Q: The target is a metallo-beta-lactamase domain-containing protein from unclassified Bacillota, possibly just one domain of it.

Target sequence: MVSSVVKENTMEIKTIVTGVLQTNTYLVINEGGKDAVLIDPAADSGIILEEIAESDVNLKAILITHGHFDHIGEVDFIRQHFNVPVYAHKDEANMMKNEKENLSLIFFGRSIVAHADSYIDDGDILDFGEGLEFKCIVVPGHTSNSVCFYNDSYDFLVTGDTLMAGAIGRTDLNNTSAKMLANNIEEKLLVLPDHTVVYPGHGYKTKIIVEKESNPFL

Starting minibinder sequence: GSMTKAQWEAQRNFLLGQRDNLKKQLKDTREEEAKTGSPKLKEKIKELERALEFVEKEIRELPPPP

Here is the predicted structure of the unmutated complex.
Amino acid sequence: MVSSVVKENTMEIKTIVTGVLQTNTYLVINEGGKDAVLIDPAADSGIILEEIAESDVNLKAILITHGHFDHIGEVDFIRQHFNVPVYAHKDEANMMKNEKENLSLIFFGRSIVAHADSYIDDGDILDFGEGLEFKCIVVPGHTSNSVCFYNDSYDFLVTGDTLMAGAIGRTDLNNTSAKMLANNIEEKLLVLPDHTVVYPGHGYKTKIIVEKESNPFL
Amino acid sequence: GSMTKAQWEAQRNFLLGQRDNLKKQLKDTREEEAKTGSPKLKEKIKELERALEFVEKEIRELPPPP
């Protein structure tokens, strides 16, 4: 293996597409290649476990963008398996525990629930060392307290279902409006540097500048 | 409504993309289940069917184009 070239000077973000709704679960690996954070472990724990094992990393934490069922399905399993903390906004954590509010009953007719260990809020900084530093940006609209995770050192943003390539999160599930969400995205996300790479909850990655220029909702 | 034509088309295209993806997954999973008889695949088929029904309802409930 060309072991040192891939690991030494960039942060690796592995996209693990999981579940029937094809949620992007992200394994964010620090610049040394030793430690990682997992974001939105949505489904298919076997695939997630295989990817973590193949990457030969120490998982430090689980971060949750929002509490909908299709982003949380393996949270409790992975948390227990690796004995790592789960970070979520308090109100999203309350949603995660409620199969009606997280929509698992409506979509699948069965309960999918999960639990957080630590609560995060707008402006919080989570630092797991060696470049694994995330500024929490709360962007209401898709859910009441959806969180985007911004790494300014490596110029990427994990947006869950708030901002996606050519789209924004649906707002009809939470009695909010597309105009309100679009305004919040403009105020809180489109102010980030143009070259910031966006890793959404569904679909392909994009950039802030691309969405500024071509997203029909913004 | 209040949506622009471009916004309406983006929302509709997103839902149609979800529908088409779920249909493809369902077709592929049914073929694999037919070969294996897997209870795990039978459960996945049920999830796909429910998700497809939900997305098709969302498409039907879109407002008329502006």

A: Every structure and effect here is predicted, and none rests on a binding measurement.

Q: Compare the binder carrying N21→F with the starting design: which is predicted to bind more tightly?

A: The starting design, by far. N21, in the binder's first helix, hydrogen-bonds to the target's Q22. Phenylalanine cannot make that bond and is much bulkier, which may explain why the variant has no reliable placement on the target. The start remains the working design.

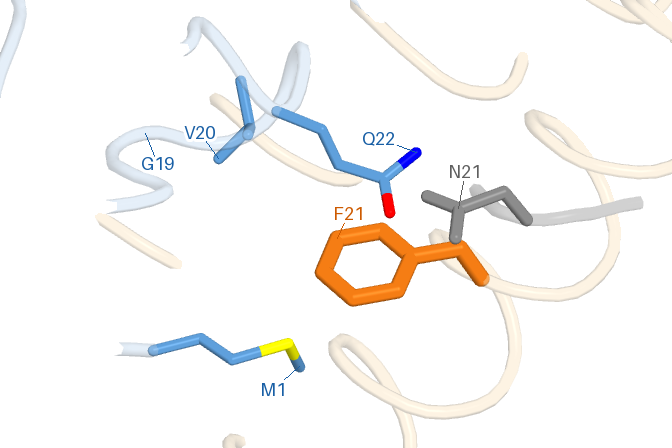
N21→F near the target's G19, V20 and Q22, with the old side chain gray, the new one orange and target residues blue. In every panel, a dashed line is a polar contact in that particular model; the text counts only contacts that most of the models share.

Q: After R50→E, is the binder predicted to attach better?

A: No, far less well. R50, in the second helix, lies against the target's F108 and hydrogen-bonds to its backbone. Glutamate is shorter, negative and unable to donate that bond, so it plausibly suits this spot poorly. Its complex cannot be modelled with confidence, and R50 stays.

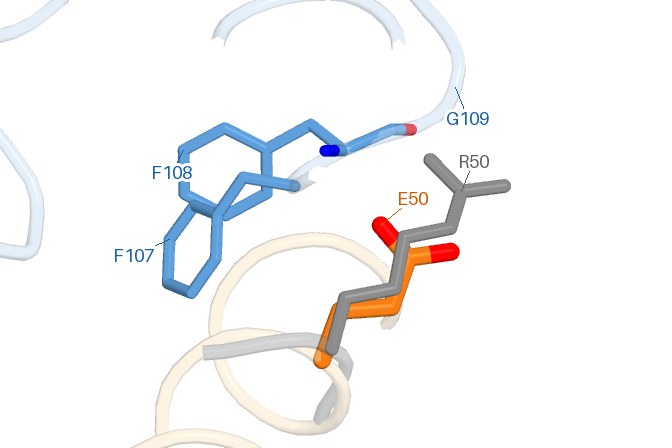
R50→E beside the target's F107, F108 and G109.

Q: Are E47→S and F54→I together an upgrade?

A: No, a large predicted downgrade. In the second helix, E47 rests on the target's F108 and forms a salt bridge with its R110, while F54 meets its F107. Serine gives up charge and reach, and isoleucine gives up the aromatic ring. The binding arrangement becomes uncertain, but neither substitution can be blamed individually. Both are dropped.

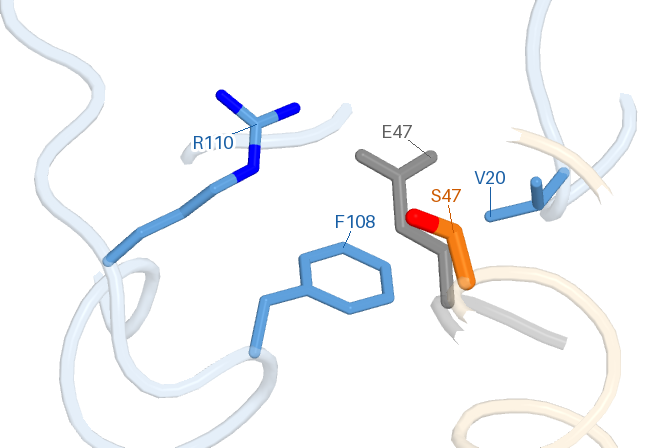
E47→S, one of the paired substitutions, with the target's V20, F108 and R110.

Q: Is A10→M expected to enhance or reduce affinity?

A: It is expected to reduce it. A10, in the first helix, only grazes the target's G166, P216 and F217. The variant finds no dependable position, perhaps because the gap has room for a methyl group but not for methionine. Alanine stays.

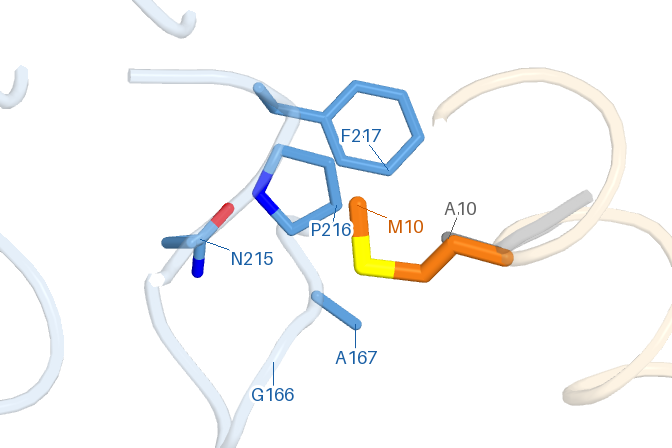
A10→M, laid onto the earlier design's pose, near the target's G166, P216 and F217.

Q: Which is modelled to bind more tightly, the Q7→F variant or the working design?

A: The working design, by a wide margin. Q7, in the first helix, nestles against the target's P216 and F217 and hydrogen-bonds to the P216 backbone. A ring might offer packing, but it cannot supply that bond, a possible reason why no convincing complex emerges. Q7 is retained.

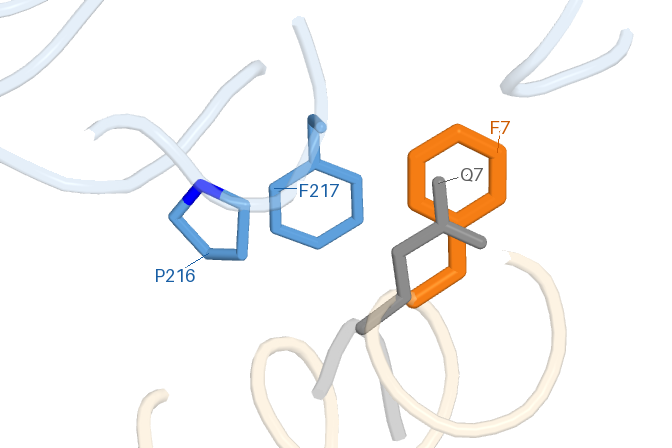
Q7→F next to the target's P216 and F217.

Q: Does E43→D improve predicted attachment?

A: No, it is about as before. E43, in the second helix, just brushes the target's R110, and the shorter aspartate makes no lasting contact. So faint a touch apparently costs little to lose. The working design keeps E43.

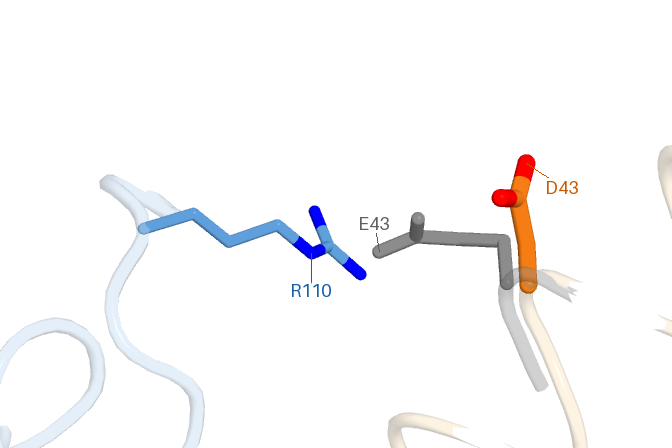
E43→D with the target's R110.

Q: Is A6→K an upgrade?

A: Yes, a predicted upgrade. A6, in the first helix, hardly reaches the target's P216, whereas lysine settles against it. The hydrocarbon stretch of lysine can cover a proline ring while its charged tip stays in water, which probably accounts for the gain. K6 joins the working design.

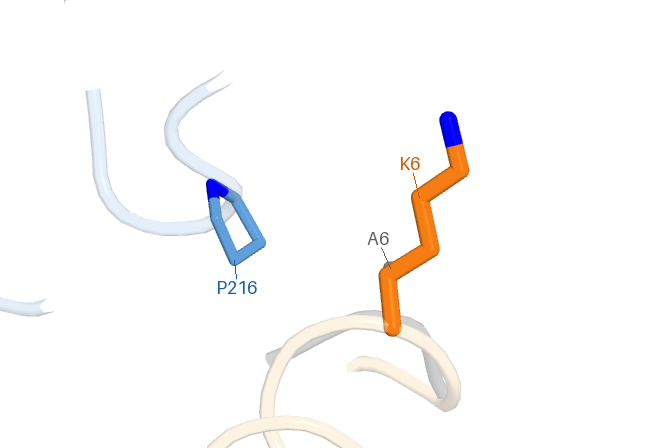
A6→K beside the target's P216.

Q: What is L22→F expected to do to affinity?

A: Enhance it. The binder's L22, in the first helix, only skims the target's V20, while phenylalanine presses against the neighbouring target residue L21. The larger ring likely buries more of this hydrophobic loop. F22 is carried forward alongside K6.

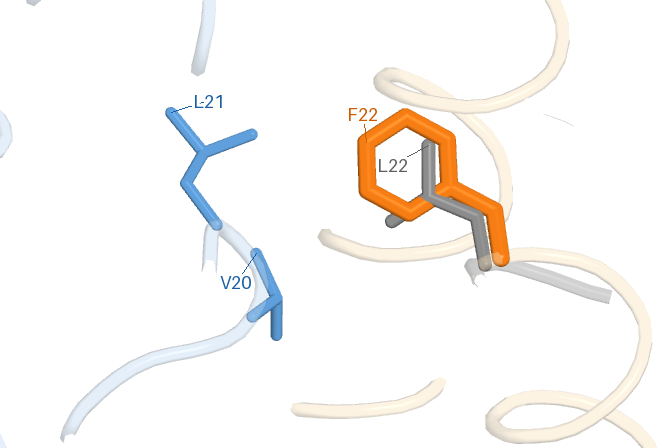
The binder's L22→F with the target's V20 and L21.

Q: Between the R50→Q variant and the working design, which has the tighter predicted binding?

A: The working design. Glutamine still leans on the target's F108 but loses arginine's hydrogen bond to that residue's backbone. Together with the glutamate result, this suggests that packing alone is insufficient and that the position needs a long hydrogen-bond donor. R50 stays.

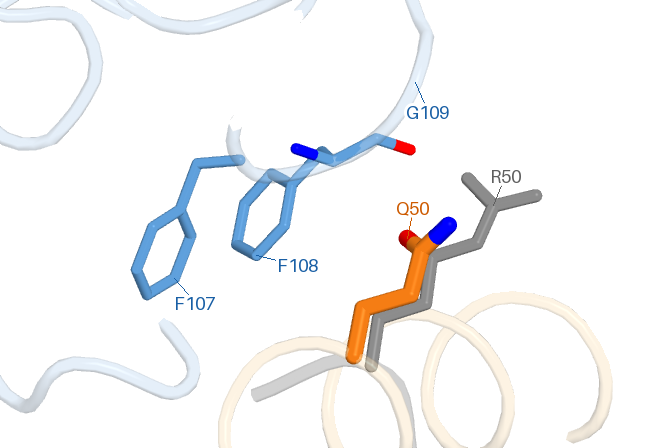
R50→Q near the target's F107, F108 and G109.

Q: With K40→R and P65→E together, is the binder predicted to hold on better?

A: Yes, it is. Position 40 lies in the second helix and position 65 in the binder's tail, and neither engages the target steadily before or after. The contacts do not explain the gain, and the credit cannot be divided. Both substitutions enter the working design.

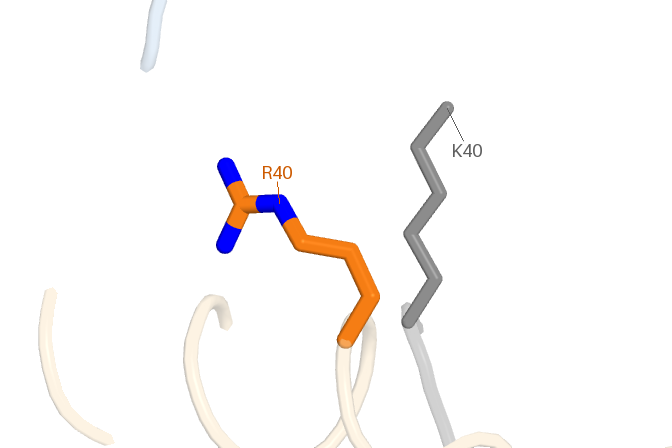
K40→R, one of the paired substitutions, with no target residue close enough to draw.

Q: Is K6→A an upgrade?

A: No, a predicted downgrade. Returning to alanine reduces lysine's packing against the target's P216 to a glancing touch. This mirrors the earlier result and supports the idea that reaching the proline helps. K6 is kept.

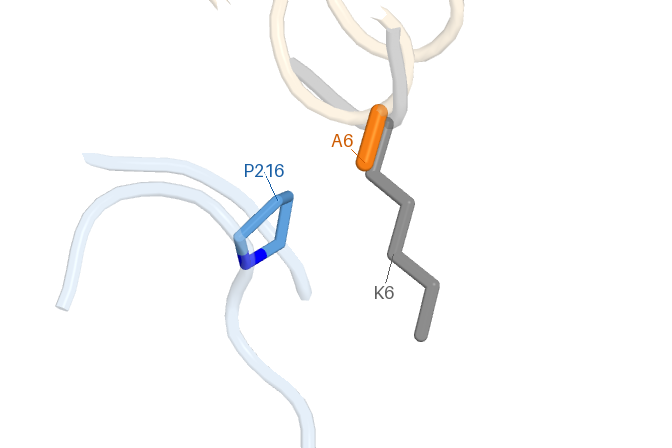
K6→A beside the target's P216.

Q: Should Q25→M raise or lower expected affinity?

A: Lower it. Q25, in the first helix, hydrogen-bonds to the backbone of the target's V20. Methionine instead lies against the target's V20 and Q22, with no such bond. The added packing seems a poor exchange for satisfying a polar backbone group, and Q25 stays.

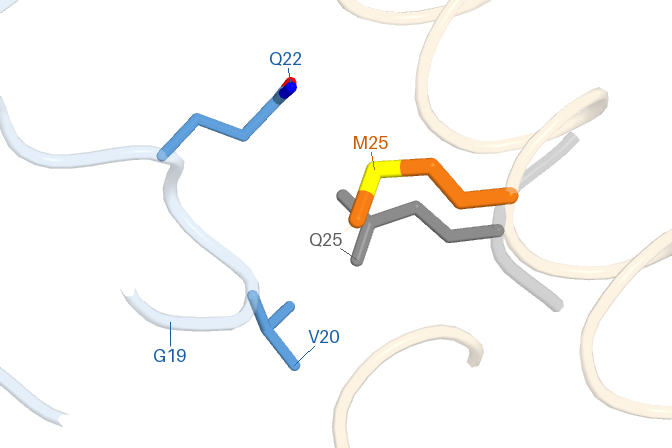
Q25→M with the target's G19, V20 and Q22.

Q: Set the E58→D variant against the working design: which is predicted to bind more tightly?

A: The E58→D variant. Both acids form a salt bridge from the second helix to the target's R170, and aspartate also sits near the target's like-charged D172. The contacts give no clear reason for the gain, though a shorter, less flexible side chain might hold the bridge more economically. D58 goes into the working design.

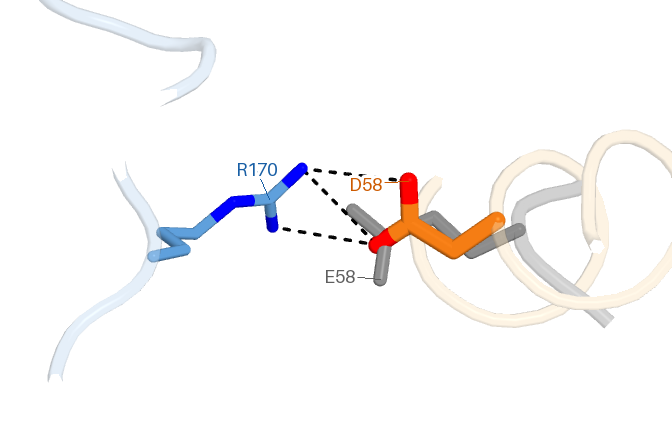
E58→D with the target's R170.

Q: After E43→I, does the modelled binder attach better?

A: No, about as before. In the current working design, E43 forms a salt bridge with the target's R110, which isoleucine merely brushes. As with aspartate, little changes, so this bridge looks dispensable, perhaps because the binder's E47 also pairs with R110. E43 remains.

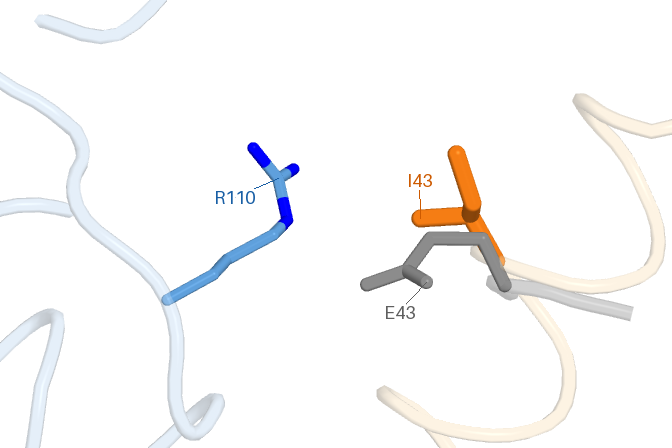
E43→I near the target's R110.

Q: Is K46→E an upgrade?

A: No, more of a sidegrade in the prediction. Neither lysine nor glutamate at this second-helix position keeps in contact with the target, which is probably why even a charge reversal matters so little. K46 stays.

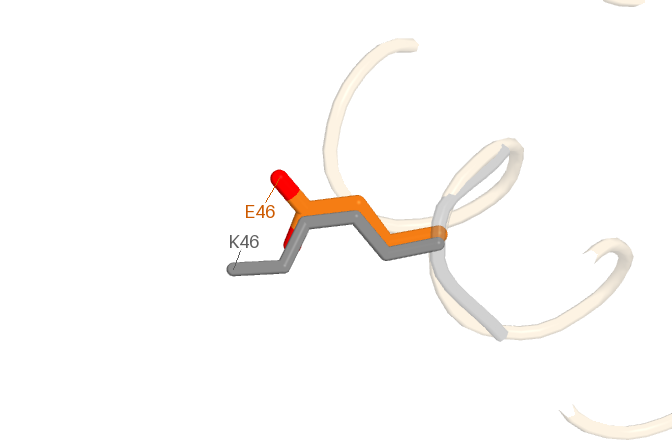
K46→E, with no target residue within drawing range.

Q: Is E31→A expected to strengthen or weaken binding?

A: It is expected to do neither. E31, in the first helix, has no persistent partner on the target, and alanine gains none. The substitution is not taken up.

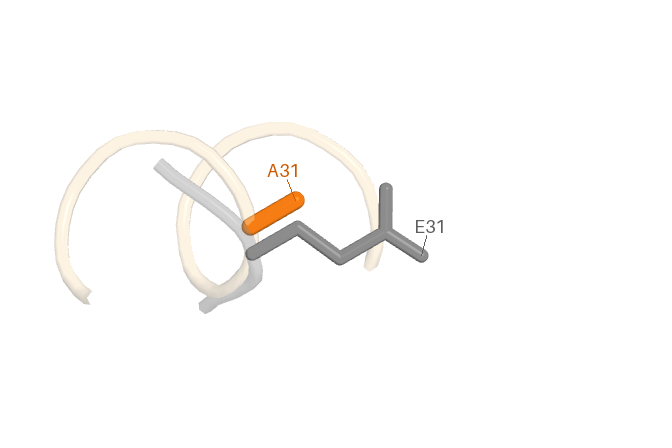
E31→A, with no target residue near enough to show.

Q: Which is computed to bind more tightly, the D58→N variant or the working design?

A: The working design, by a long way. D58 bridges to the target's R170 while lying close to its D172. Asparagine is nearly the same size but neutral, and the variant cannot be placed with any assurance. Since either acid supports the bridge, the attraction to R170 seems to outweigh any repulsion from D172. D58 stays.

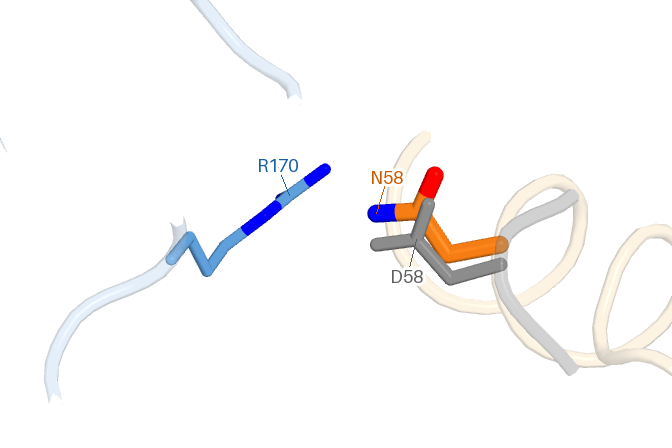
D58→N with the target's R170.

Q: Which design is best overall?

A: The one carrying A6→K, L22→F, K40→R, E58→D and P65→E. It is predicted to bind far better than the start, with a confidently modelled interface.

Its sequence: GSMTKKQWEAQRNFLLGQRDNFKKQLKDTREEEAKTGSPRLKEKIKELERALEFVEKDIRELPPEP

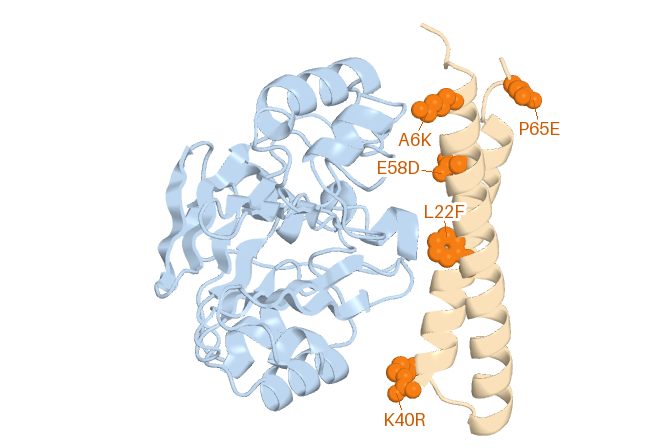
The whole final complex, with the target pale blue, the binder pale orange and side chains that differ from the start as orange spheres.

Q: What does this target want from a binder?

A: The predictions favor hydrophobic packing combined with well-placed polar groups. At the target's V20–Q22 loop, they favor amides at binder positions 21 and 25 for hydrogen bonding, and an aromatic ring at 22 against the target's V20 and L21. The binder's K44 and L48 also cover V20, though neither is varied.

At the target's P216 and F217, they favor the binder's Q7 for its backbone bond and packing, and a small residue at 10. Lysine beats alanine at 6, although its contact with P216 is not among the main ones in the final model.

Along the target's I106–F108, they favor arginine at binder position 50, which in the final model bonds to the I106 and F107 backbone and lies against F107 and F108. The binder's F54 meets I106 and F107, and its E47 meets F108 and R110; these two look worth keeping, though they are only tested together. Facing the target's R170, binder position 58 needs an acid, preferably aspartate.

The predictions argue against swapping the binder's hydrogen-bonding amides for hydrophobic side chains, adding bulk at 10, replacing R50 with glutamine or glutamate, and neutralizing 58. Binder positions 31, 43 and 46 tolerate the substitutions tried but gain nothing from them.